# Mutating a nanobody against a GntR family regulator

The target is a GntR family transcriptional regulator from Clostridiaceae.

Target sequence: MLDFSDLQMNDLSPIYTQIVRYVKIRILRKDVANGEELPSRRILSATLGVNPNTIQKAYRIMEEEGFIVTYLGSKSILQFDDPTVEMIREDLLRGELSAFISEVKKMGYDRDKTCTLIREFWEKY

Starting nanobody, numbered sequentially along the chain: QVQLQESGGGSVQPGGSLTLSCAASGYAVEDAPTGWFRQAPGKENEGVAAISAFRGITTYADSVKGRFTISRDNAKDTVYLRMNSLKPEDTAIYYCASLVYDDDYGDDFLYWGQGTQVTVSS

Modelled complex:
Amino acid sequence: MLDFSDLQMNDLSPIYTQIVRYVKIRILRKDVANGEELPSRRILSATLGVNPNTIQKAYRIMEEEGFIVTYLGSKSILQFDDPTVEMIREDLLRGELSAFISEVKKMGYDRDKTCTLIREFWEKY
Amino acid sequence: QVQLQESGGGSVQPGGSLTLSCAASGYAVEDAPTGWFRQAPGKENEGVAAISAFRGITTYADSVKGRFTISRDNAKDTVYLRMNSLKPEDTAIYYCASLVYDDDYGDDFLYWGQGTQVTVSS
Repeated sequence: MLDFSDLQMNDLSPIYTQIVRYVKIRILRKDVANGEELPSRRILSATLGVNPNTIQKAYRIMEEEGFIVTYLGSKSILQFDDPTVEMIREDLLRGELSAFISEVKKMGYDRDKTCTLIREFWEKY
Repeated sequence: QVQLQESGGGSVQPGGSLTLSCAASGYAVEDAPTGWFRQAPGKENEGVAAISAFRGITTYADSVKGRFTISRDNAKDTVYLRMNSLKPEDTAIYYCASLVYDDDYGDDFLYWGQGTQVTVSS
């Protein structure tokens, strides 16, 4: 069963998005396996101190995005292939990139200056 | 109110075909896994076929693989079991069941239909 014990939630985003992101990151890090079972909505609600309907919203999003599956007779399980992992990677990177571009535009940076900063900083981190 | 209604049962000769329907109401059928179960006289209830929520991943009992096909029509909120090459041992009452999230319960709850009889005899 997938363990959520190291999930540290904050007030900066909706709880259901933090749960979804946590599972996506676990998949990308390869520290969870295909076929690993997720807790029931009720169990995870009790573990995190979160309303079960919030857990349901997170689980439905993950089902619609195609990396968890709910089978009859089982709880929800992780089920993903290499194309799905790459889709998750691209979606998360798009989110980071979108946020970055939005902020640098607010600072008055144009495309060329932004690209120059990215090339410079790439070697530093 | 979640409800499931089977139809399409009947009598056929060995080698014949039938298609069962499971009409769902009170929820979108895409949002929940659905399965077909059967109970023959004097035997325990057994799973026959299932289809997962959203992705529609199908699974089958070994005894029906290659002969039965489960499918789902999301627009009609209906799940089907197409049964080909029927054998006398397929004679049973067939039930559909679906695992649907219940807001008041705070978790999934298993709902059953009333069943439809399939009889395969010469």

All structures and effects on binding here are computed predictions, not measurements.

Step 1. With Tyr101→Leu in the binder's CDR3, the predicted grip on the target loosens sharply. The tyrosine lies against target Arg41 and Gln56 and hydrogen-bonds to Asn53, whereas the leucine variant cannot be placed reliably on the target. Losing both the broad ring and its polar group is a plausible cause. The starting design remains the baseline.

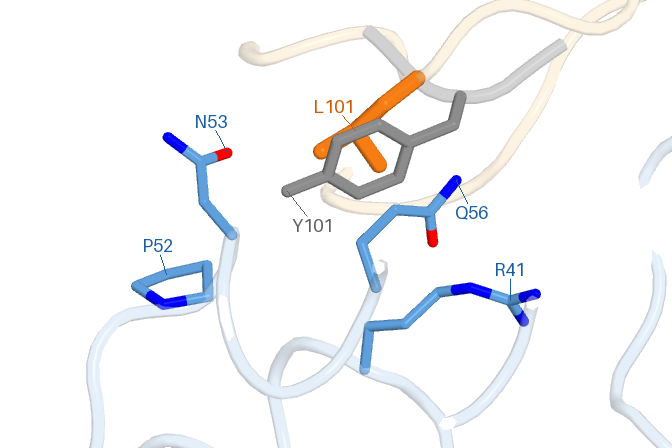
Tyr101→Leu with target Arg41, Pro52, Asn53 and Gln56, showing the old side chain in gray, the new one in orange and target residues in blue. Dashes in these pictures mark polar contacts in a single prediction; only those that persist from model to model count as bonds in the text.

Step 2. After Tyr101→Trp, predicted binding is better than the baseline's. Tryptophan keeps the contacts with target Arg41, Gln56 and Asn53 and also reaches Pro52, suggesting that this site suits a large aromatic that can hydrogen-bond. Nearby, binder Asp103 gains a backbone hydrogen bond to target Asn53, and binder Asp107 forms a salt bridge with target Arg42, while binder Tyr105 stops resting on that arginine. Trp101 is carried forward.

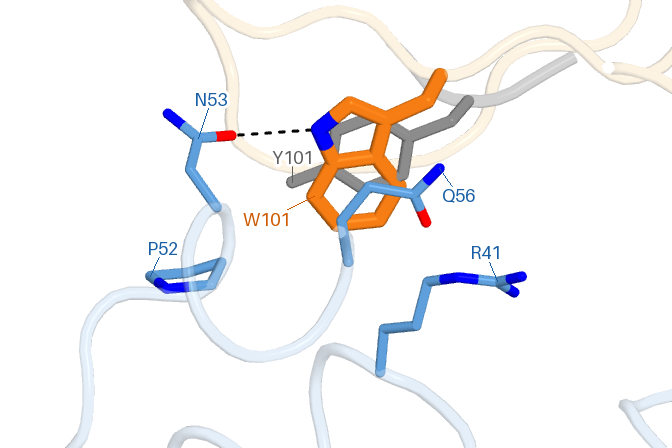
Tyr101→Trp with target Arg41, Pro52, Asn53 and Gln56.

Step 3. Pro33→Ile + Thr34→Val, in CDR1, leaves modelled target engagement comparable to the baseline. Proline covers target Thr70, Tyr71 and Leu72; isoleucine misses Thr70, and valine loses threonine's faint touch on Leu72. Binder Arg55 and Ile57 also lose packing, perhaps offset by a new hydrogen bond from binder Asp108 to target Ser74. Neither mutation is kept.

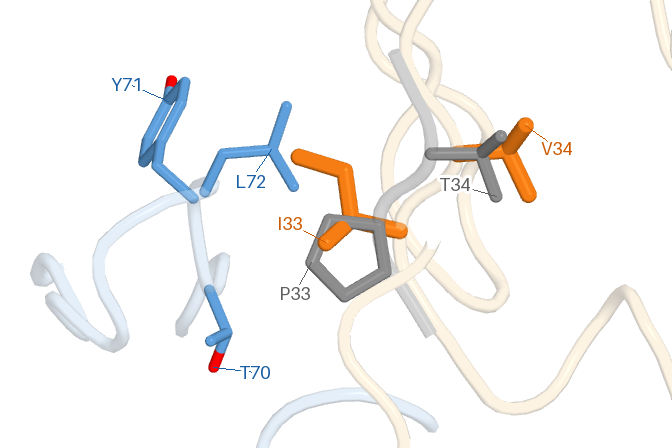
Pro33→Ile + Thr34→Val with target Thr70, Tyr71 and Leu72.

Step 4. The computed grip of the Asp103→Glu variant loosens. This CDR3 residue still touches and hydrogen-bonds to target Asn53, but no longer through its backbone. Binder Trp101 loses its own bond to that asparagine, and binder Asp107 loses its salt bridge. The longer side chain may shift the loop at a cost that new hydrogen bonds to target Ser40 and Arg42 do not repay. The baseline stands.

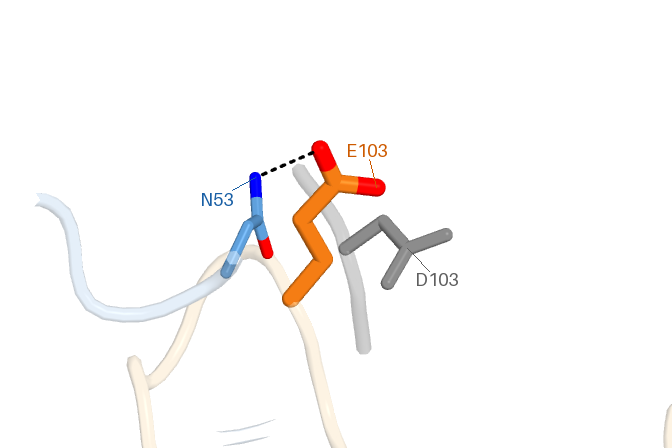
Asp103→Glu with target Asn53.

Step 5. Binding after Glu30→Arg is predicted to be on par with the baseline. This CDR1 glutamate has no stable contact, and arginine only grazes target Glu64, while binder Ile57 slips off target Tyr71. The position seems too peripheral for a charge reversal to matter, and Glu30 stays.

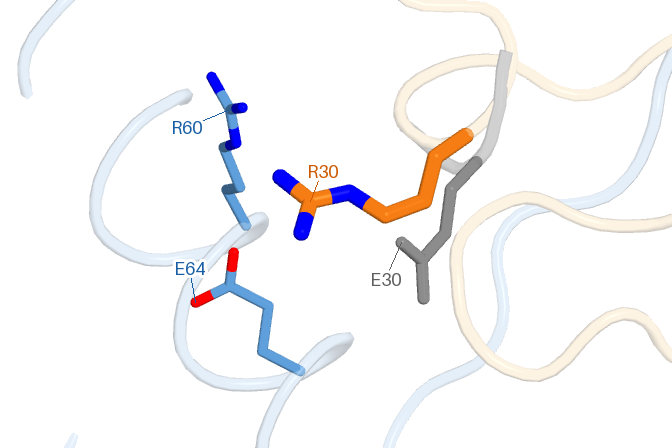
Glu30→Arg with target Arg60 and Glu64.

Step 6. Gly35→Tyr, in CDR1, greatly reduces predicted engagement. Glycine just brushes target Leu72, and the variant has no dependable binding geometry. There may be no room for a large side chain here, so glycine is retained.

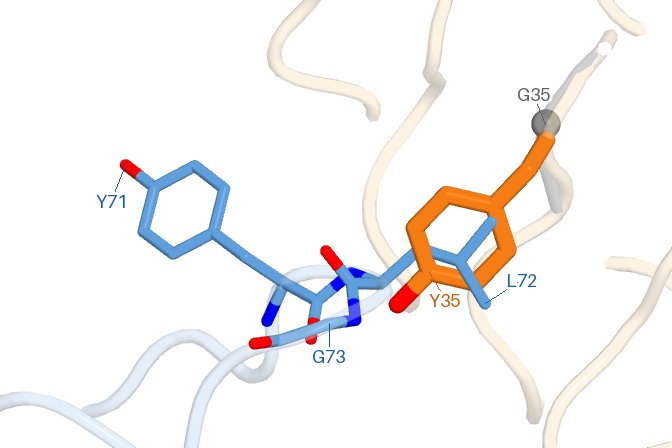
Gly35→Tyr, overlaid on the earlier design's pose, with target Tyr71, Leu72 and Gly73.

Step 7. With Ser52→Thr + Ala97→His, the modelled grip becomes far looser. In the baseline, Ser52 of CDR2 sits against target Tyr71, and Ala97 of CDR3 lightly touches target Leu72. The variant's placement is too uncertain to read contacts from. Both mutations add bulk and could cause crowding, but their effects cannot be separated, and both are dropped.

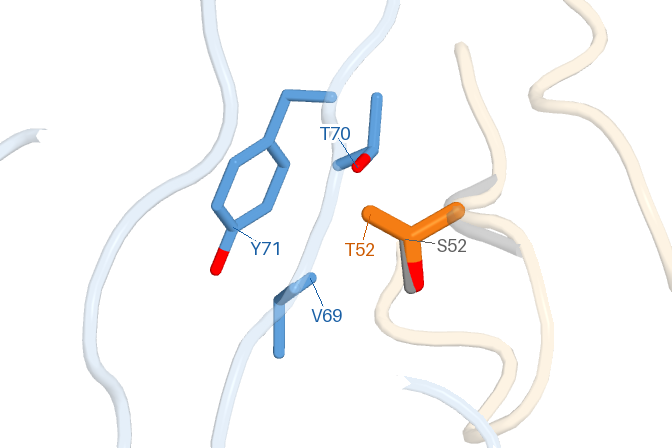
Ser52→Thr, overlaid on the earlier design's pose, with target Val69, Thr70 and Tyr71.

Step 8. After Asp31→Leu + Asp103→Glu, computed binding is better than the baseline's. In CDR1, Leu31 trades a salt bridge with target Arg60 for packing against it, plausible because arginine has a hydrocarbon stem as well as a charged tip. Binder Glu103 keeps the backbone hydrogen bond to target Asn53, and binder Ile57 gains contact with target Gln79. Asp103→Glu alone does harm in step 4, so Leu31 appears to make the difference, either by itself or in concert with Glu103. Both join the baseline.

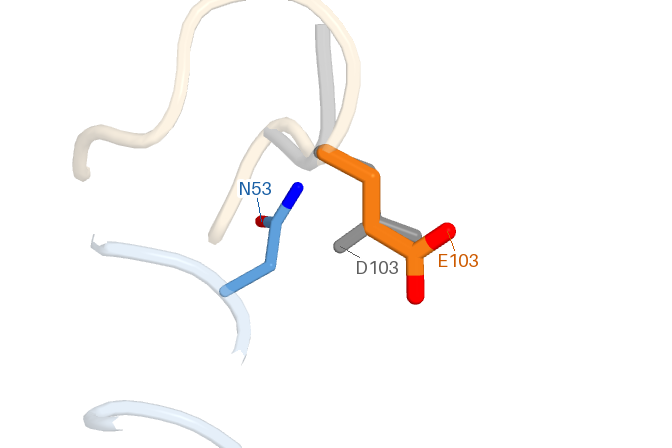
Asp103→Glu beside target Asn53.

Step 9. Phe54→Met, in CDR2, cuts expected engagement steeply. The phenylalanine spans Arg60, Glu63 and Glu64 on a target helix, while methionine reaches only the glutamates. Binder Arg55 and Ile57 also lose their packing against target Gln79. A flat, rigid ring probably covers this surface better than a flexible chain, and Phe54 stays.

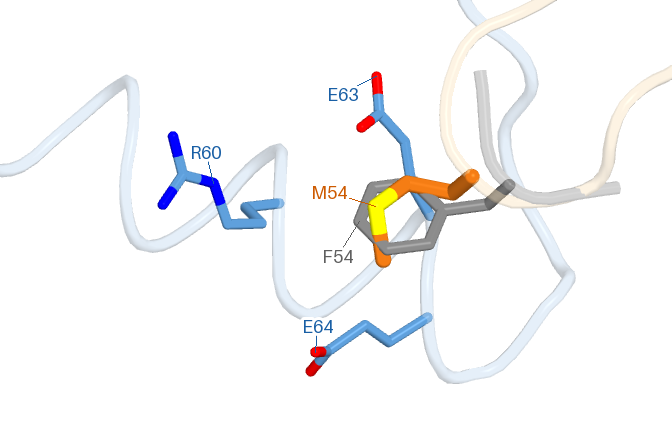
Phe54→Met with target Arg60, Glu63 and Glu64.

Step 10. The predicted grip of the Thr34→Val variant loosens. Either residue only skims target Leu72, and the loss of contact between binder Ile57 and target Gln79 explains little. Valine has threonine's shape without its hydroxyl, which might help support CDR1, although the paired change in step 3 tolerates its removal. The baseline is unchanged.

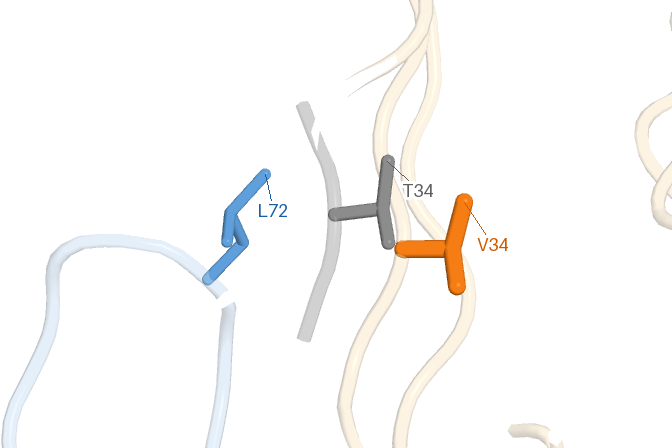
Thr34→Val with target Leu72.

Step 11. Modelled binding after Gly35→Lys is far worse than the baseline's. Glycine lies at the edge of target Leu72, and with lysine no credible complex emerges. A flexible, charged side chain thus fares like the aromatic one in step 6, which points to a lack of space. Gly35 remains.

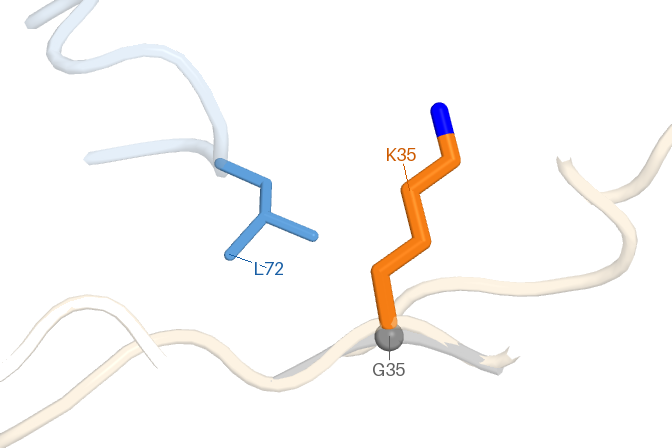
Gly35→Lys, overlaid on the earlier design's pose, with target Leu72.

Step 12. Thr34→Ser leaves computed engagement about where it is. Serine keeps the glancing contact with target Leu72 and also keeps a hydroxyl, consistent with the reading of step 10. Binder Arg55 and Ile57 stop leaning on target Gln79 at no evident cost, so that packing seems dispensable. The mutation is not adopted.

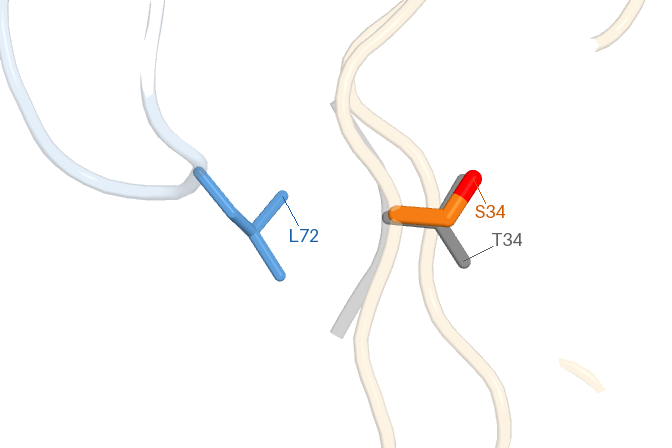
Thr34→Ser with target Leu72.

Step 13. With Pro33→Asp + Thr34→Val, the expected grip slackens drastically. The variant has no trustworthy pose to compare with proline's fit against target Thr70, Tyr71 and Leu72. Valine alone costs less in step 10, so aspartate probably adds to the damage by bringing a charge against a largely nonpolar patch. Both mutations are discarded.

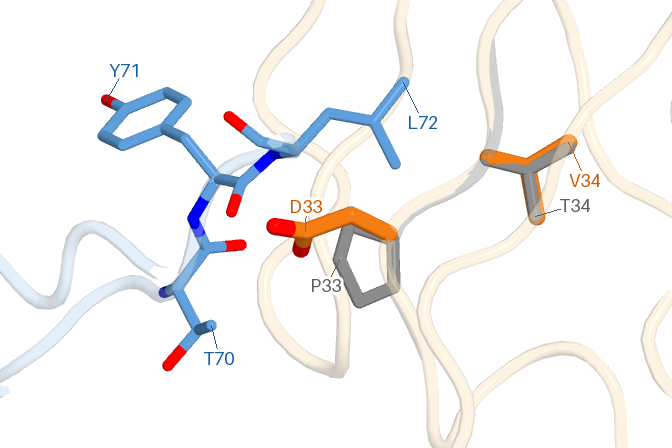
Pro33→Asp + Thr34→Val, overlaid on the earlier design's pose, with target Thr70, Tyr71 and Leu72.

Step 14. After Leu99→Glu in CDR3, predicted binding is better than the baseline's. Leucine simply rests against target Ser74. Glutamate lies along target Leu72 and Gly73 and hydrogen-bonds to the backbone of Gly73 and Ser74. Its carboxylate likely satisfies exposed amide groups in this loop, which leucine cannot do. Although binder Ile57 loses touch with target Gln79, Glu99 enters the baseline.

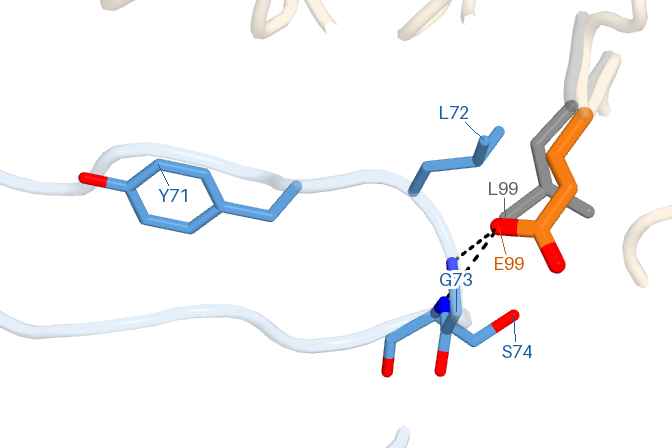
Leu99→Glu with target Tyr71, Leu72, Gly73 and Ser74.

Step 15. Ser98→Arg, also in CDR3, reduces modelled engagement. Serine has a marginal contact with target Leu72, whereas arginine finds no lasting partner on the target, and binder Pro33 comes away from target Thr70. The bulky side chain may disturb the neighboring loop. Ser98 stays.

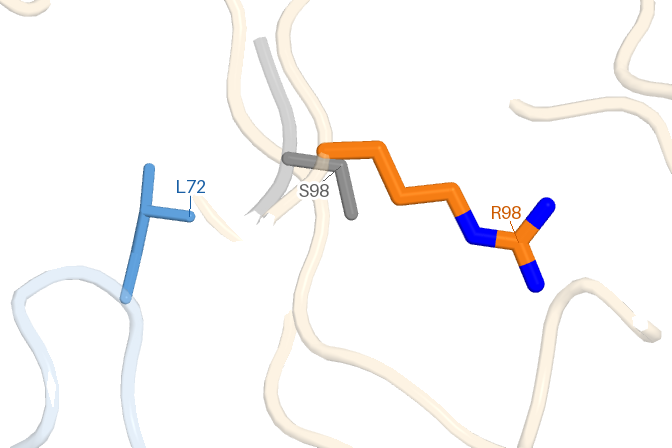
Ser98→Arg with target Leu72.

The best design overall comes from step 14 and carries Asp31→Leu + Leu99→Glu + Tyr101→Trp + Asp103→Glu. It is predicted to bind far better than the start, with moderate confidence in the modelled interface.

Final sequence: QVQLQESGGGSVQPGGSLTLSCAASGYAVELAPTGWFRQAPGKENEGVAAISAFRGITTYADSVKGRFTISRDNAKDTVYLRMNSLKPEDTAIYYCASEVWDEDYGDDFLYWGQGTQVTVSS

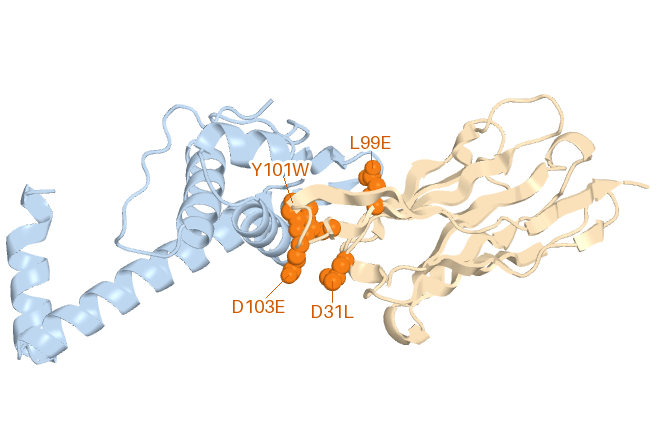
The whole final complex, with the target in pale blue, the binder in pale orange and side chains that differ from the start as orange spheres.

Against this target, the predictions favor broad aromatic side chains on the helical surfaces: binder Trp101 against target Arg41, Pro52, Asn53 and Gln56, and binder Phe54 across target Arg60, Glu63 and Glu64. They also favor a hydrogen-bond acceptor, binder Glu99, facing the backbone of target Gly73 and Ser74, and nonpolar binder Leu31 on target Arg60, tested only alongside Glu103. Binder Asp107 and Asp108 pair with target Arg42 and Arg41, and binder Phe37, Arg55 and Ile57 line the target's Val69 to Leu72 stretch, though no mutation tests these directly.

Around target Tyr71 and Leu72, the predictions favor keeping the binder's compact residues: an uncharged one such as proline at 33, a small hydroxyl side chain at 34, glycine at 35 and serine at 98. They argue against bulk at 35 or 98, enlarging 52 and 97 together, aspartate at 33, and giving up the rings at 54 and 101.